Researcher: How does a binder grip a helical surface where oily side chains, which favor burial, sit among charged ones, which need water or a partner? That is the problem at this site on a histidine kinase/HSP90-like ATPase domain-containing protein from an Acidimicrobiaceae bacterium.

The target sequence is: MMSPPPTAAVPDEAVVVSVPADPAYFRVLRLTAAVVAGELLDVEAVEDAQIGVEEAASILLDAGPTGRVEAAFWCSNERLCVRLYSETGPVADAADDFRRTILSAVVDSVAIDHDAGATTVEFDKSA

The starting nanobody is: EVQLVESGGGLVQPGGSLRLSCAASGRTLSDYLVAWFRQAPGQEREFVAGIIARNGKTLYADSVRGRFTNSRDNSKNTLYLQMNSLRAEDTAVYYCAAEERFGGRRSSPGGGFEYWGQGTLVTVSS

Modeller: Every structure and binding change here is computed, and none is confirmed by measurement. Residues are numbered sequentially along each chain, without an antibody numbering scheme. Mutations are always in the binder, and each candidate is built on and compared with the best design so far.

Researcher: True or false: R101I, in CDR3, changes predicted binding very little.

Modeller: False; predicted binding improves greatly, and I101 stays. The arginine forms a salt bridge with target E55, whereas isoleucine rests against target I51. The pose shifts, binder G103 gains a backbone hydrogen bond to target E54, and binder R105 reaches target P23 and S58. Covering an oily patch, with that resettling, seems worth more than the ion pair.

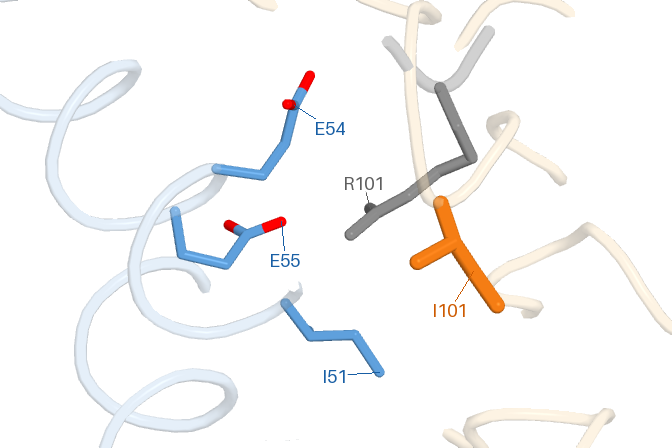
R101I near target I51, E54 and E55, with the old side chain gray, the new one orange and target residues blue. These views use one predicted model apiece and draw its polar contacts as dashes; the discussion ignores those that don't recur across predictions.

Researcher: Do R106Y and G111Y, both in CDR3, cost us anything?

Modeller: Yes, the prediction is weaker binding. Tyrosine 106 keeps the arginine's contact with target P23 but loses A24. Tyrosine 111 meets target F98, giving up the glycine's backbone hydrogen bond to target R99. Binder R105 also lets go of target P23 and S58. The rings may unsettle the loop, though neither can be blamed individually.

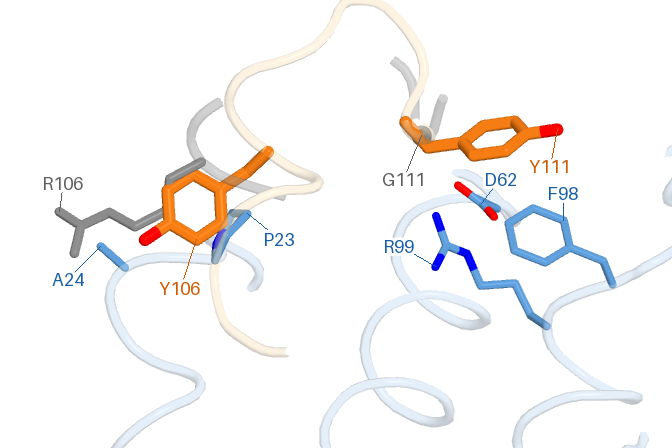
R106Y and G111Y with target P23, A24, D62, F98 and R99.

Researcher: Were the binder to carry P109G and F113I in CDR3, how would it fare?

Modeller: Likely better than the best design so far, so both carry forward. Neither residue at 109 touches the target steadily. Isoleucine 113 lies against target F98, as phenylalanine does, and binder framework residue F47 gains contact with target T101. A smaller side chain or a more flexible loop might let the surfaces settle together.

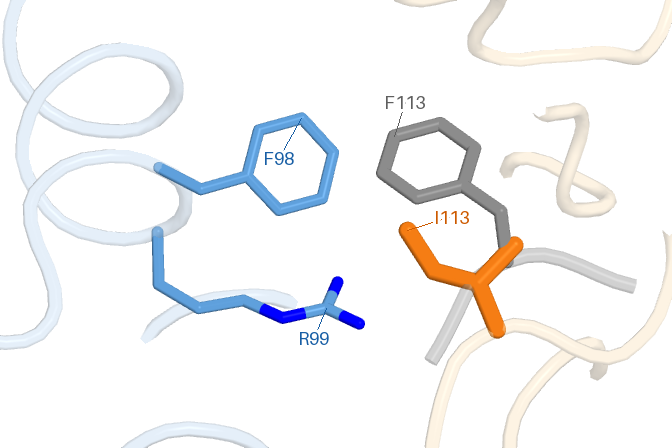
F113I beside target F98 and R99.

Researcher: Suppose someone swaps in N55W in CDR2, with F102R and I113F in CDR3. Is that an upgrade?

Modeller: No, a large predicted downgrade, with no reliable placement of the binder. Beforehand, binder N55 hydrogen-bonds to target D48, binder F102 lies across target R30, Q50 and I51, and binder I113 meets target F98. Disturbing them together may be too much, but the new contacts are unknown.

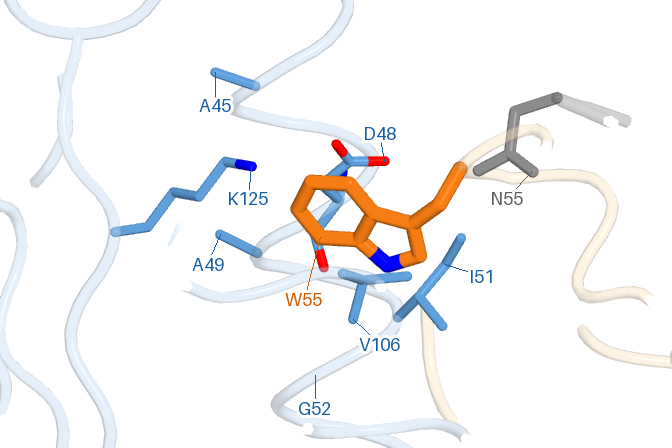
N55W laid onto the earlier design's pose, near target D48, I51 and V106.

Researcher: True or false: I101S with I113F leaves predicted binding much as it is.

Modeller: False; it deteriorates sharply. Small, polar serine loses the isoleucine's hold on target I51, while phenylalanine 113 still meets target F98. Binder F47, G103 and R105 also lose contacts with target T101, E54 and P23, respectively. Uncovering I51 plausibly hurts, but the reversal at 113 may contribute.

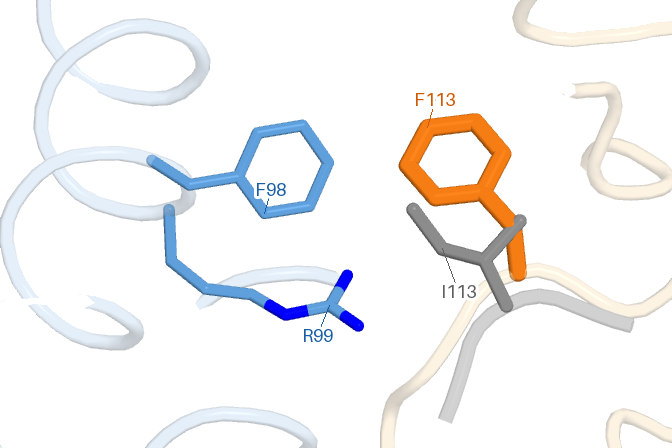
I113F beside target F98 and R99.

Researcher: Does G104P, in CDR3, cost us any binding?

Modeller: Yes, binding is predicted to fall. Glycine only grazes target E54, and proline makes no lasting contact. Binder G103 loses its hydrogen bond to target E54, while binder R105 leaves target F26 and S58 for salt bridges with target E54 and E55. Proline restricts the backbone and probably reshapes the loop, and the new ion pairs apparently fail to compensate.

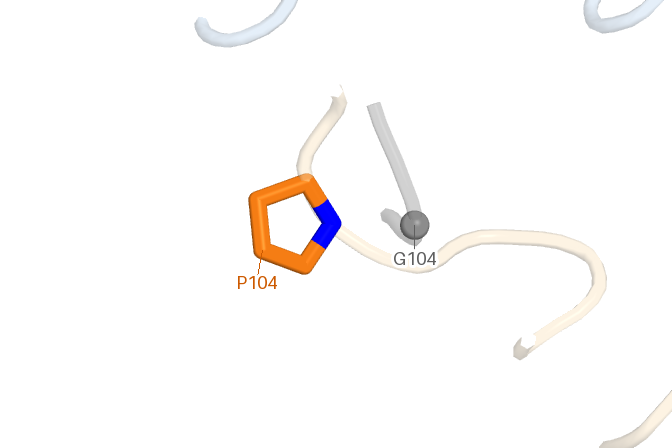
G104P, with no target residue close enough to draw.

Researcher: Were it to carry G104P together with L33I in CDR1 and R54N in CDR2, how would it fare?

Modeller: Likely better, and all three are kept. Leucine 33 touches target I102; isoleucine, branching nearer the backbone, reaches target F98 too. Asparagine 54 gives up the arginine's salt bridge with target E47 and just brushes E47 and I51. Proline again displaces contacts of binder G103 and R105, but binder G111 gains a backbone hydrogen bond to target R99. Since proline alone scores against the design, the benefit presumably comes from its companions or the combination.

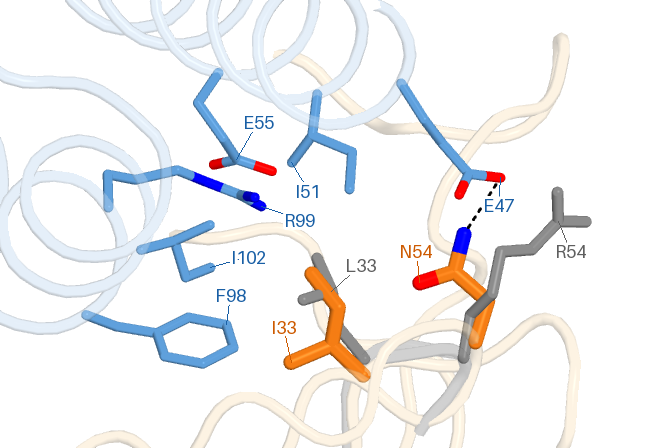
L33I and R54N with target E47, I51, F98 and I102.

Researcher: Suppose we swap in S107D and I113W, both in CDR3. Would that be an upgrade?

Modeller: No, a steep downgrade in the predictions. Serine 107 skims target D62, whereas aspartate, of like charge, has no stable contact. Tryptophan 113 still touches target F98, but binder I33, A35 and F37 all lose it. The bulky ring may crowd out its neighbors.

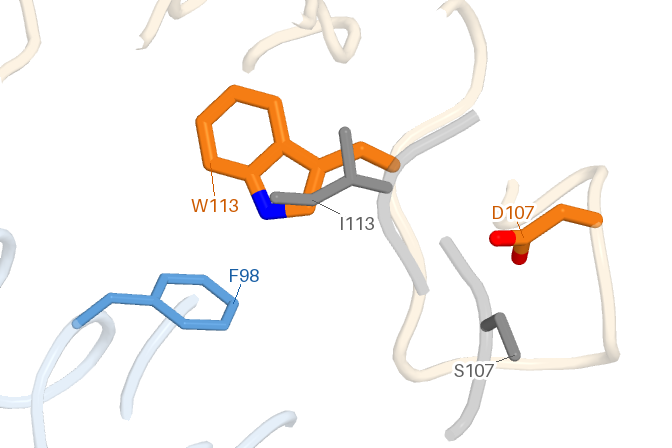
The I113W and S107D candidate, with target F98.

Researcher: True or false: R106D with I113N makes little difference to predicted binding.

Modeller: False; it drops a long way. Aspartate 106 sits against target P23, which arginine hardly reaches, but polar asparagine 113 abandons target F98 and only grazes target R99. The pose moves: binder A97 and E99 meet target F98 as binder F47 leaves it, and binder L59 slides from target T101 and I102 to A105. Losing an oily partner for F98 is a plausible cause, though the charge reversal could matter too.

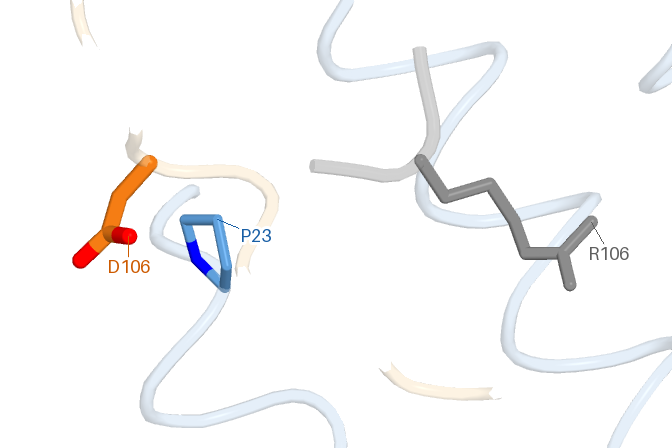
R106D near target P23, with the old binder laid onto the new pose.

Researcher: Do N54R, S107D and I113W together cost us anything?

Modeller: Yes, a large loss is predicted. Arginine 54 restores the salt bridge with target E47, and residue 107 trades a faint contact with target D62 for one with P23. With tryptophan against target F98, binder I33 and A35 again lose that ring. The recovered ion pair does not rescue the other two mutations.

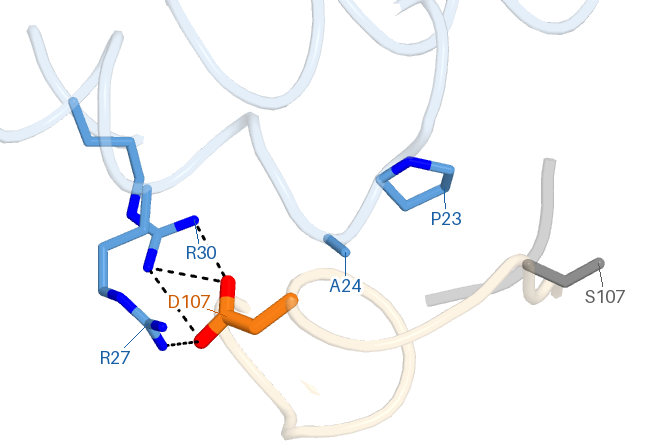
S107D near target P23, A24, R27 and R30, with the old binder laid onto the new pose.

Researcher: Were the binder to carry I33F alone, how would it do?

Modeller: Likely much worse. Phenylalanine touches target F98 and I102, just as isoleucine does, but binder A35 loses target F98 and binder F102 loses target E54. I infer that the ring is too large for this space and props the surfaces apart.

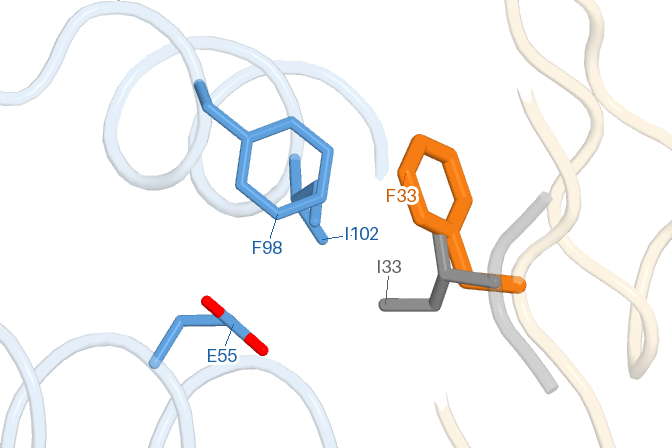
I33F among target E55, F98 and I102.

Researcher: Suppose I113W goes in by itself. Is that an upgrade?

Modeller: No, a large predicted downgrade, so tryptophan needs no help from S107D to do harm. It retains the contact with target F98, but binder G111 loses its hydrogen bond to target R99. Binder E99 also moves away from the like-charged target E55, which should be a relief. Excess bulk seems the likeliest explanation, although the lost contacts vary among the tryptophan candidates.

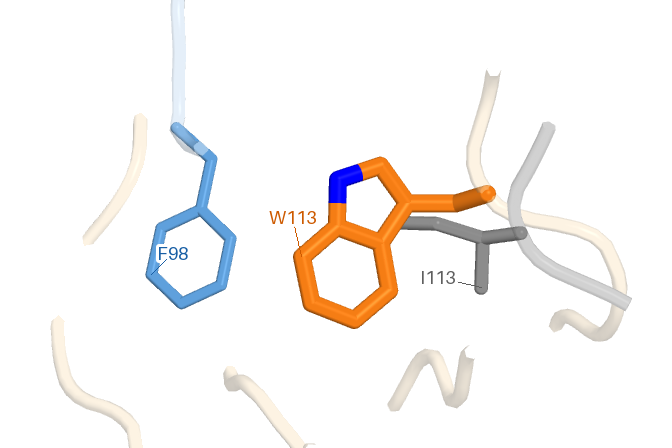
I113W against target F98.

Researcher: True or false: I33G, N54L and I113L together hardly change predicted binding.

Modeller: False; it declines severely, and no trustworthy pose emerges. Glycine removes the side chain that meets target F98 and I102, leucine 113 reshapes another partner of F98, and leucine 54 replaces a light touch on target E47 and I51. A hollow beside F98 could be responsible, but without a pose that is conjecture.

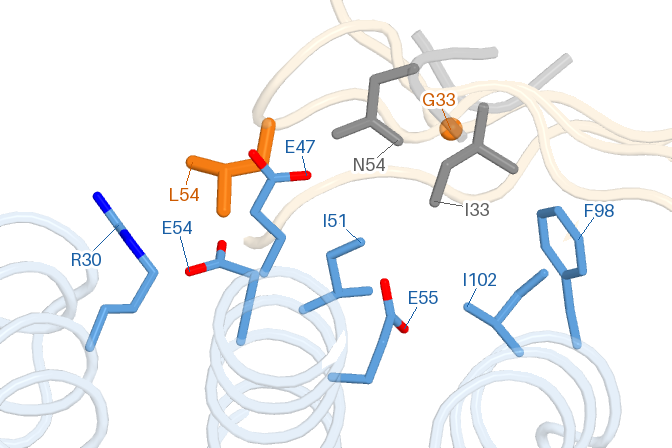
I33G and N54L with target E47, I51, F98 and I102.

Researcher: Do I33V, F102L and G111E cost us binding?

Modeller: Yes, the modelled binding weakens. Valine 33 keeps target F98 and I102. Leucine 102 keeps target Q50 and I51 but lacks the phenylalanine's reach to target R30 and E54. Glutamate 111 loses the glycine's hydrogen bond to target R99 and forms no salt bridge in return. Binder I101 gains target I102 and binder S108 hydrogen-bonds to target D62, apparently too little compensation.

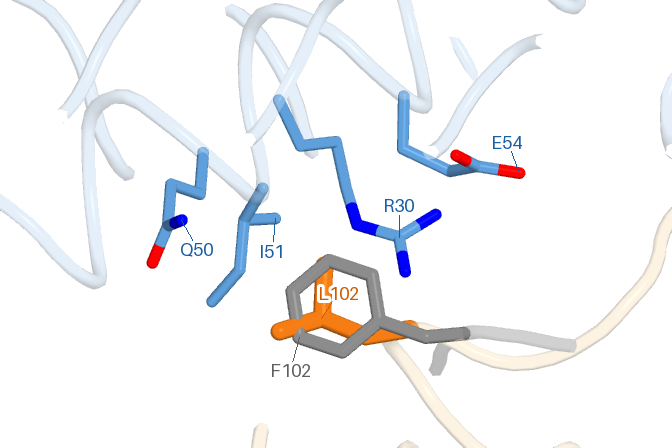
F102L with target R30, Q50, I51 and E54.

Researcher: Were the binder to carry N54Y, how would it fare?

Modeller: Likely far worse. Tyrosine presses against target E47 and I51, which asparagine only brushes. A large ring might sit awkwardly beside the acid, but the contacts do not explain so big a loss.

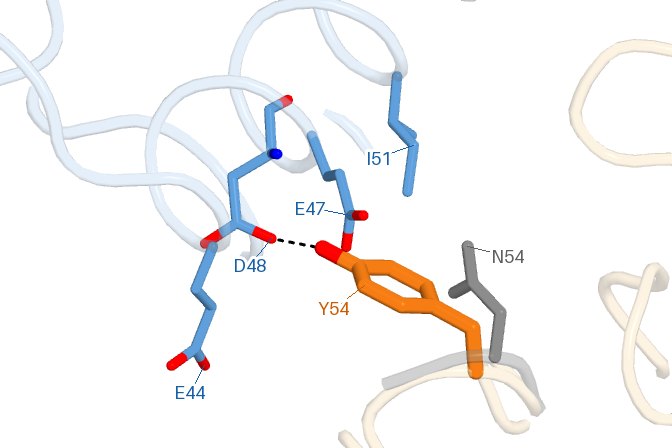
N54Y near target E44, E47, D48 and I51.

Researcher: Suppose someone swaps in N54I. Would that be an upgrade?

Modeller: No, more of a wash in the predictions, so asparagine stays. Isoleucine rests on target E47 and drops the faint contact with I51. The position seems to tolerate a modest side chain, polar or oily.

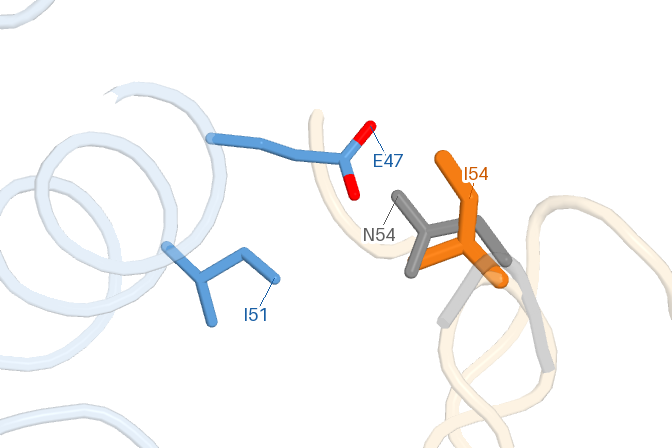
N54I beside target E47 and I51.

Researcher: Which design is best overall?

Modeller: The one carrying L33I, R54N, R101I, G104P, P109G and F113I. It has a confidently modelled interface and is predicted to bind far better than the start.

Its sequence is: EVQLVESGGGLVQPGGSLRLSCAASGRTLSDYIVAWFRQAPGQEREFVAGIIANNGKTLYADSVRGRFTNSRDNSKNTLYLQMNSLRAEDTAVYYCAAEEIFGPRRSSGGGGIEYWGQGTLVTVSS

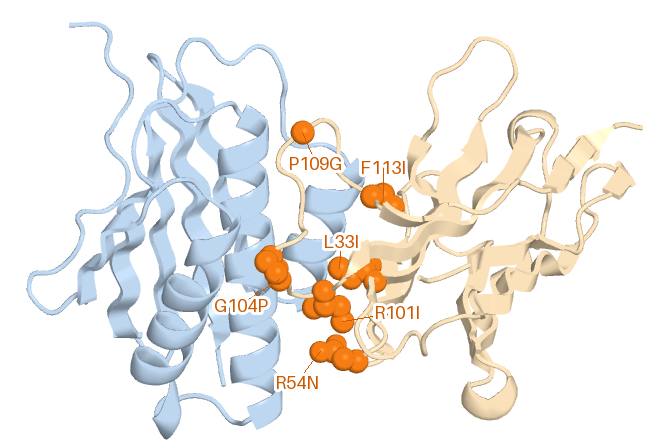
The whole final complex, with the target pale blue, the binder pale orange and side chains that differ from the start as orange spheres.

Researcher: So what does this target want from a binder?

Modeller: The predictions favor a close-fitting, oily enclosure for target F98, built from binder I33, A35, F37, F47 and I113, with binder L59 covering target T101 and I102. Isoleucine suits 33 and 113, whereas phenylalanine at 33 or tryptophan at 113 is strongly disfavored. Around target I51, they favor isoleucine at binder 101 and, less certainly, the broad ring of binder F102.

The favored design also keeps polar partners: binder N55 and K57 for target D48, and binder E99 and the G111 backbone for target R99. Binder 54 does best with a modest side chain, and tyrosine there is best avoided. Candidates that put polar residues at 101 or 113, or replace G111, fare worse in the predictions, though always alongside other mutations. An extra salt bridge or a bigger ring is no assurance of better predicted binding, especially when neighboring residues lose their contacts.